Shaping a nanobody against a Vibrio DUF2170 family protein

The binder covers a patch of a Vibrio DUF2170 family protein made up of strands, neighbouring helix and the loop at the end of the chain. All structures and effects on binding here are computed, and none has been measured in an experiment.

Target sequence: MSLTEINAFLNQCEHDWSVETHGESLSITNADGLTAIMVKSDSQILIETLLFPVSTVIDQAEFDNAIMYEQKALPLSGVAKTVVDQQPYYCAFGALSSKSIYENIALEVEVLFQNVQTILHFSHDFLNVSSH

Starting nanobody: QVQLVESGGGLVQAGDSLRLSCAASGRSSIILPAGWFRQAPGKERERVASISWSGDTTDYADSVKGRFTISRDNAKRTLYLQMNTLKPEDTAVYYCAALFLGQSEYWGQGTQVTVSS

Folding the sequences together gives this model.
Amino acid sequence: MSLTEINAFLNQCEHDWSVETHGESLSITNADGLTAIMVKSDSQILIETLLFPVSTVIDQAEFDNAIMYEQKALPLSGVAKTVVDQQPYYCAFGALSSKSIYENIALEVEVLFQNVQTILHFSHDFLNVSSH
Amino acid sequence: QVQLVESGGGLVQAGDSLRLSCAASGRSSIILPAGWFRQAPGKERERVASISWSGDTTDYADSVKGRFTISRDNAKRTLYLQMNTLKPEDTAVYYCAALFLGQSEYWGQGTQVTVSS
């Protein structure tokens, strides 16, 4: 199963998503402007949404502790840190077997977008514009 | 490719009101926390007001508390600053700044507010 075949399936779903292939990844954008990036390896499909830089979190230690407790309640998703252009970011992600059926892939994308909203709601008082 | 564009500045008299707007253009993105800043000639840029993504949490510089109100319309991707009872000391270039989901912080180019006595 290729990213091209996954793209075709996701574009035919009843979801209002825009799906674009960019080399070895898919970009999936919903009507609210959330974007998920999907990459596929031999064993895994990884789907992630980049959230915000670590530097915008008022108290990183307090936030990290809180999210470590909360993320287990997120269905099919987790929260991690990743580095983009030498800057650490929080991301929401889901990981599937590369043998997953198309319907489970679409479900993971839908649930990831729902969980991003839950994470943003949880996070809103921890964030501020930078004042450097 | 997101841009922030401020509008609503101008020349007014002391005691007047102005409403500044900051609109996001470019591809759809969710705006997280946002704020208004200002810089008077020869001074450092200072925070005027900030607002959380939900709008539930706001913060103001002491010099503008009770006179200025920050708000946002997430559906229009627009940030507002209602400035009442303007003083000559409020004369500055006003900038909006916002954190966009999945991106670093962006700043607008600024709009001039001039308050004459």

Residues are numbered sequentially along each chain, without an antibody numbering scheme. Every change is to the binder, and each variant is built on and compared with the reference, the best design so far.

1. Would you keep or drop S28→N with S50→N? In CDR1, S28 has no steady partner, while S50 in CDR2 grazes target N128 and V129. Either way; predicted binding hardly shifts, and the reference stands. N28 just reaches target G33 and N50 makes no lasting contact, so these polar swaps probably gain and lose little.

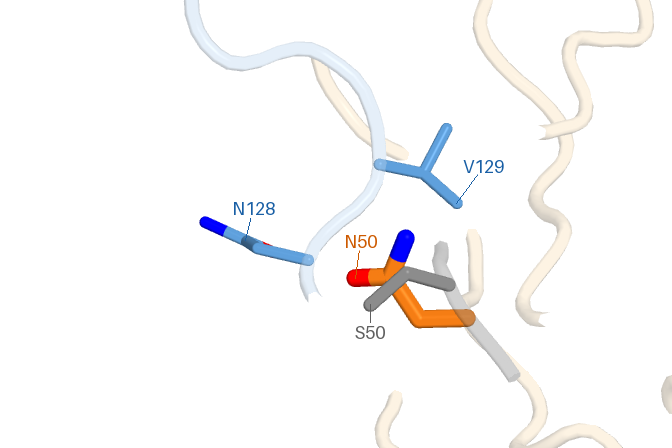
S50→N near target N128 and V129, with the old side chain gray, the new one orange and target residues blue. Here and below, any dashes link polar atoms that lie close in one sampled model; the text follows the consensus of the predictions, so the two can differ.

2. What happens to binding with I30→T and F100→L? I30 in CDR1 rests against target L34, and F100 in CDR3 brushes target L51. It likely goes down, so both are discarded. The variant has no reliable placement on the target. Both changes shrink a nonpolar side chain, which may weaken contact or loop support.

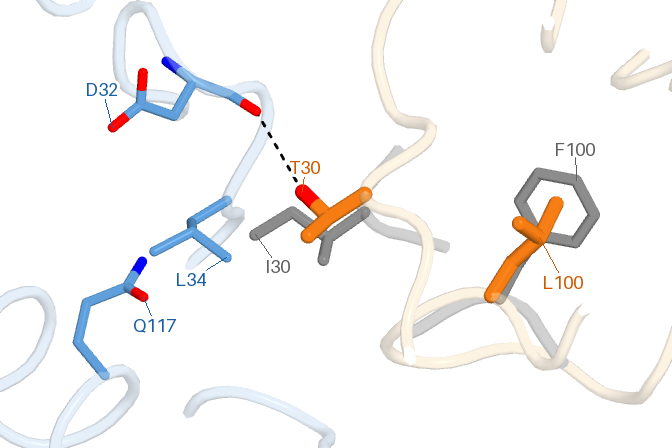
I30→T and F100→L with target D32, L34 and Q117.

3. Say whether A98→Q with L99→A hurts or helps. Both lie in CDR3, where A98 skims target V129 and L99 sits against target P53 and T56. The pair is predicted to hurt and is dropped. The binding geometry becomes uncertain. Alanine may be too short to replace leucine, or glutamine too large for its place.

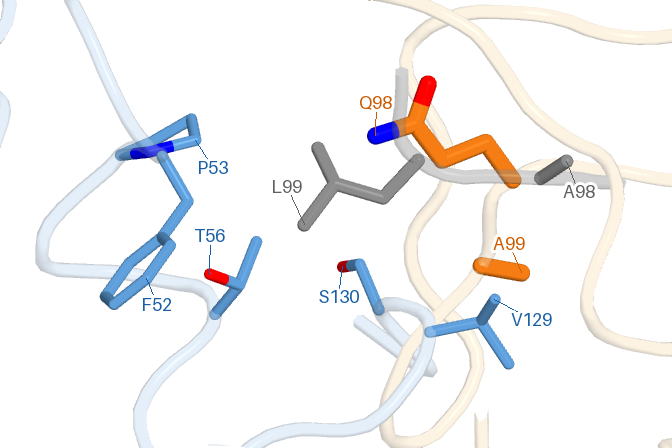
L99→A and A98→Q overlaid on the reference pose, with target F52, P53, T56, V129 and S130.

4. Does P33→A with G102→S impair binding? P33 in CDR1 lies against target L127 and N128, and G102 in CDR3 forms a backbone-to-backbone hydrogen bond with target L51. Yes, predicted binding is impaired, and the reference stays. No dependable pose emerges. Alanine offers less surface, and serine may disturb a backbone shape that glycine adopts easily.

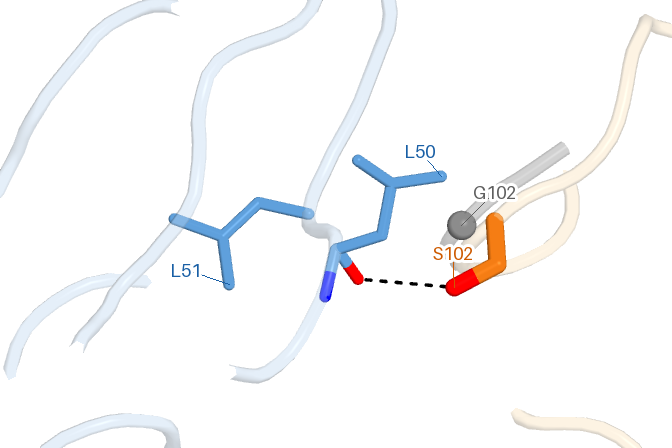
G102→S beside target L50 and L51.

5. Would you keep or drop P33→M with E105→Q? P33 meets target L127 and N128, while E105 in CDR3 contacts target V129 and S130 and hydrogen-bonds to the latter's backbone. Keep it; predicted binding improves greatly, making this the reference. Both new residues retain those partners. Binder W107 gains target S131, while binder W53 loses target L120. Flexible methionine may fit more closely, and neutral glutamine may be easier to bury, but their effects cannot be separated.

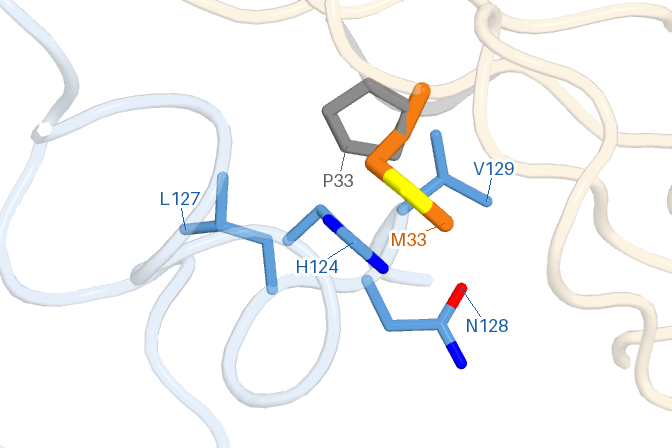
P33→M among target H124, L127, N128 and V129.

6. What happens to binding with M33→Y, D56→N and Q105→F? M33 and Q105 hold the target's final loop from L127 to S130, and D56 in CDR2 has no regular contact. It likely falls sharply, so none is kept. The complex cannot be modelled with confidence. Two rigid rings may crowd that loop, and phenylalanine's side chain cannot hydrogen-bond.

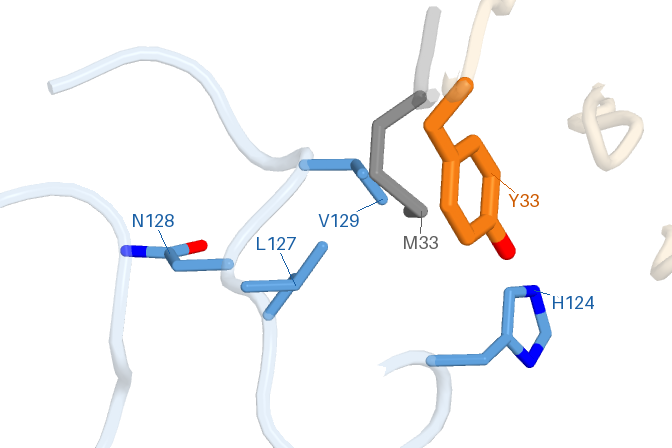
M33→Y with target H124, L127, N128 and V129.

7. Say whether G35→D, A98→T and F100→W together hurt or help. G35 in CDR1 and A98 lightly touch target V129, and F100 grazes target L51. They hurt predicted binding badly and are discarded. The pose is uncertain. All three add bulk, and aspartate may bring an unpaired charge close to the nonpolar valine.

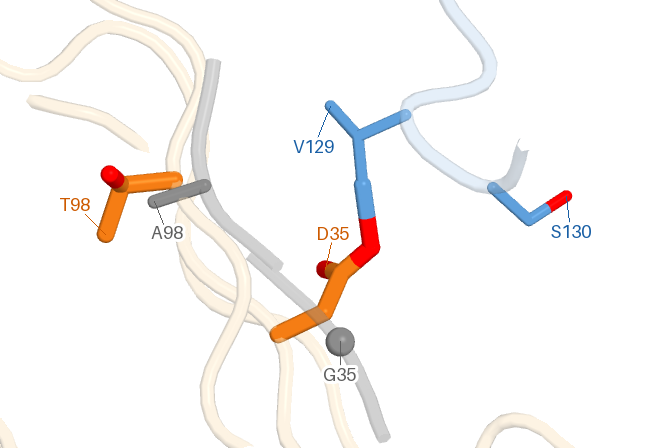
G35→D and A98→T near target V129 and S130.

8. Does L101→Y with Q105→S impair binding? L101 in CDR3 nestles against target L51 and L120, and Q105 against target V129 and S130. Yes, binding is predicted to weaken, so the reference holds. Y101 keeps target L51, reaches L34 and hydrogen-bonds to T49, but leaves L120. S105 only hydrogen-bonds to the backbone of target V129. Binder M33 and S52 gain contacts, while F37, S50 and S104 lose theirs. The lost packing and bonds may outweigh the new ones.

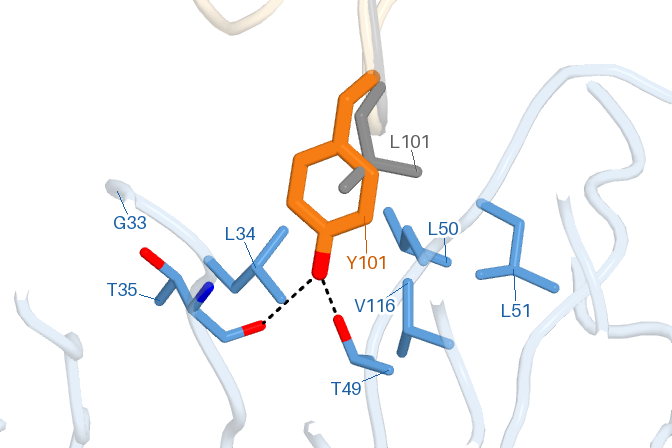
L101→Y with target G33, L34, T35, T49, L50, L51 and V116.

9. Would you keep or drop L32→Y, L99→W and S104→N? L32 in CDR1 leans on target F52 and L120, L99 meets target T56, and S104 in CDR3 makes a backbone hydrogen bond to target Y89. Drop it; predicted binding suffers heavily. No trustworthy arrangement is found, perhaps because the aromatic rings overfill spaces that suit leucine.

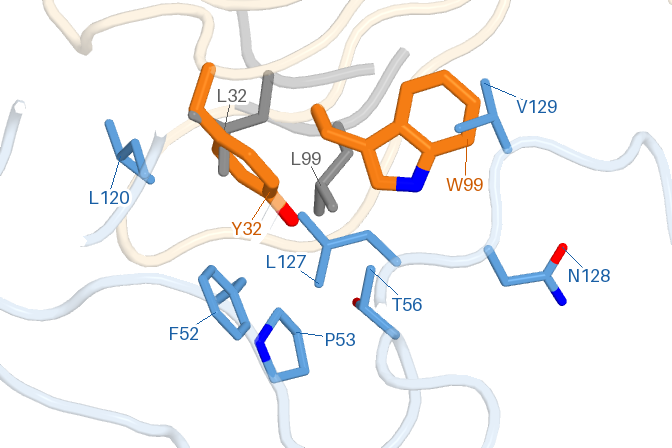
L32→Y and L99→W with target F52, P53, T56, L120 and L127 through V129.

10. What happens to binding with M33→Y and L99→I? M33 touches target L127 and N128, and L99 touches target T56. It likely drops steeply, and the reference stays. Y33 and I99 keep those partners, and I99 adds target V129, so the contacts don't explain the loss. Y33 also appeared in variant 6, which casts suspicion on it, though it is never tested alone.

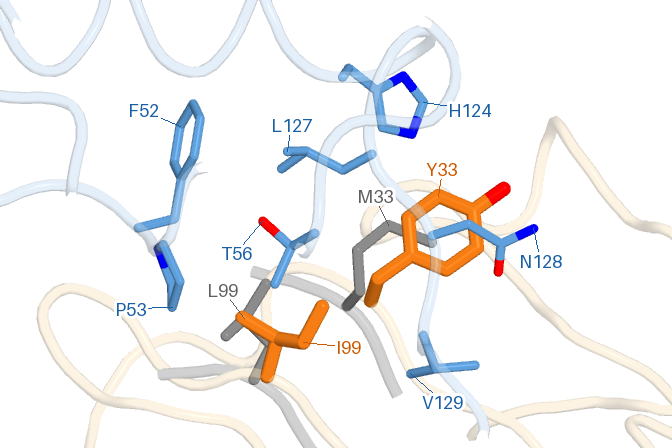
M33→Y and L99→I with target F52, P53, T56, H124 and L127 through V129.

11. Say whether A97→V with A98→R hurts or helps. Both CDR3 alanines sit at the edge of target V129. The pair hurts in the prediction and is not kept. V97 presses more fully on that valine, while R98 finds no stable partner. Every variant enlarging A98 has fared worse, suggesting limited room, although each carried other changes.

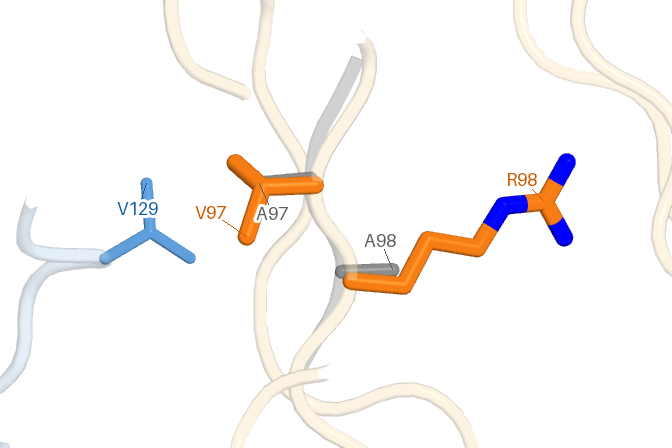
A97→V and A98→R beside target V129.

12. Does D56→H with T57→I and L101→F impair binding? D56 has no settled partner, T57 in CDR2 brushes target H124 and D125, and L101 contacts target L51 and L120. Yes, severely by prediction, so all are dropped. The binder's position is unresolved. As with tyrosine, a ring at 101 may fit poorly, and isoleucine at 57 gives up a polar group.

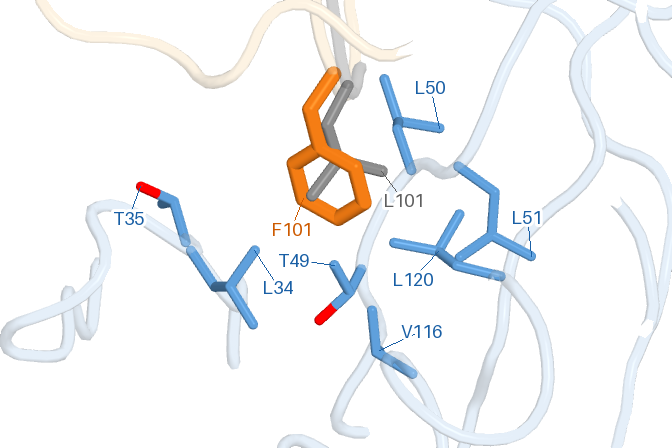
L101→F with target L34, T35, T49, L50, L51, V116 and L120.

13. Would you keep or drop D56→S, Q103→E and S104→G? D56 lacks a steady contact, Q103 in CDR3 skims target P53 and Y89, and the S104 backbone hydrogen-bonds to target Y89. Either way; predicted binding is about level, and the reference remains. S56 stays free, E103 and G104 only graze the target, and binder L99 gains target F52. The lost hydrogen bond appears dispensable or compensated.

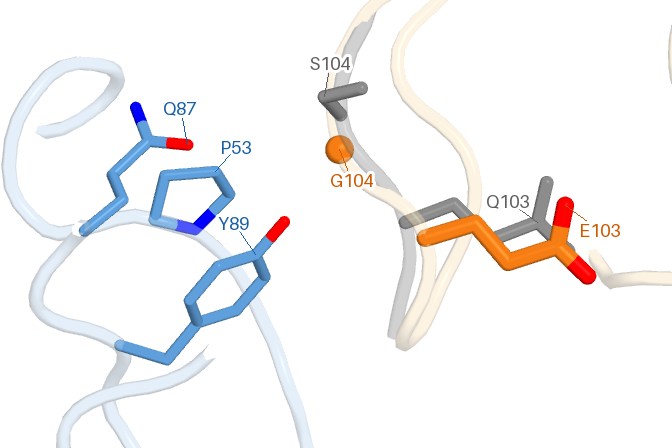
S104→G and Q103→E near target P53, Q87 and Y89.

14. What happens to binding with A34→M and T57→R? A34 in CDR1 has slight contact with target V129, as T57 does with target H124 and D125. It likely goes up, and this becomes the reference. M34 remains marginal, but R57 lies against target H124 and hydrogen-bonds to the backbones of H124 and L127. Binder S52 and D59 gain hydrogen bonds to target H124 and N128, respectively. Arginine plausibly suits the free carbonyls at a helix end, though M34 may also contribute.

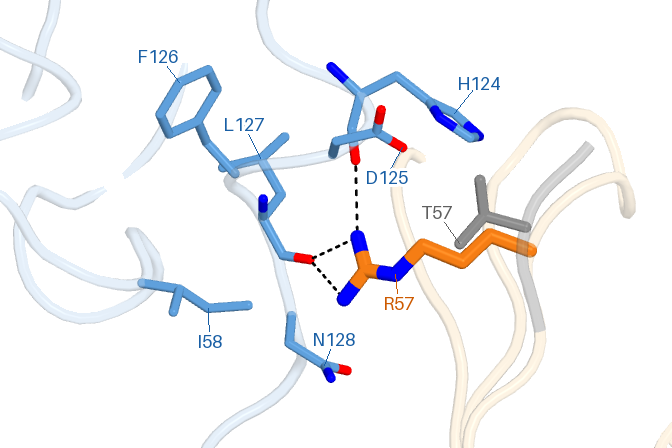
T57→R with target I58 and H124 through N128.

15. Say whether D56→S, L99→V and S104→G together hurt or help. D56 now grazes target H124, L99 contacts target P53 and T56, and S104 has its backbone bond to target Y89. They are predicted to help, and all are kept. S56 hydrogen-bonds to target H124, V99 retains T56, and G104 gives up its bond. Binder W53 gains target H124 and L127. D56→S and S104→G were part of a neutral set in variant 13, so the gain may depend on V99 or on the changes kept since.

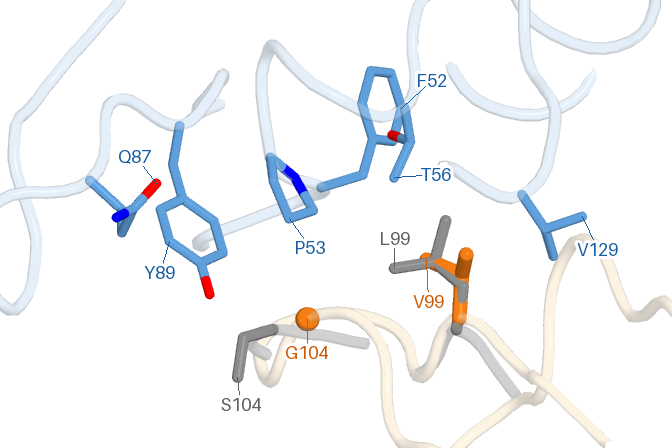
L99→V and S104→G with target F52, P53, T56, Q87, Y89 and V129.

The best design overall is variant 15, with a confidently modelled interface and predicted binding far better than at the start. It carries P33→M, A34→M, D56→S, T57→R, L99→V, S104→G and E105→Q.

Final nanobody: QVQLVESGGGLVQAGDSLRLSCAASGRSSIILMMGWFRQAPGKERERVASISWSGSRTDYADSVKGRFTISRDNAKRTLYLQMNTLKPEDTAVYYCAAVFLGQGQYWGQGTQVTVSS

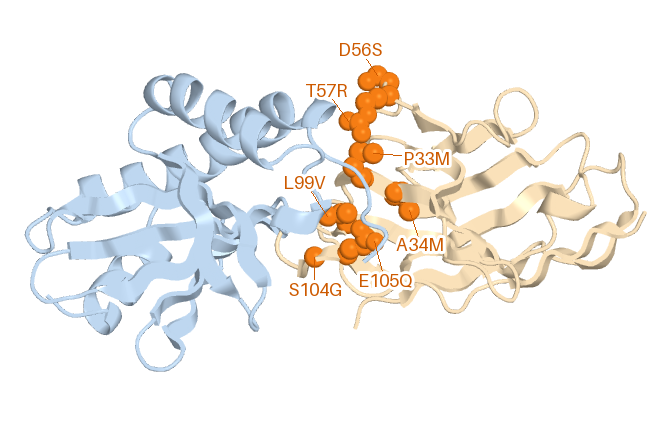
The final complex, with the target pale blue, the binder pale orange and side chains that differ from the start as orange spheres.

On this target, the predictions favor aliphatic side chains on the nonpolar patch: binder L32 and L101 against target L51, F52 and L120, and V99 against target T56. Binder G102 adds a backbone bond to target L51. Around target H124, they favor hydrogen bonds from binder S52, S54, S56 and R57, with W53 packed alongside. Along the target's final loop, they favor flexible M33 at target L127 and N128, polar S50 and D59 at target N128, and neutral Q105 at target V129 and S130, supported by binder F37, A97 and W107.

The predictions argue against aromatic rings at binder positions 32, 33, 99, 101 and 105, and against enlarging G35, A98 or G102. Because every variant combines changes, these preferences are inferred from groups and remain untested one residue at a time.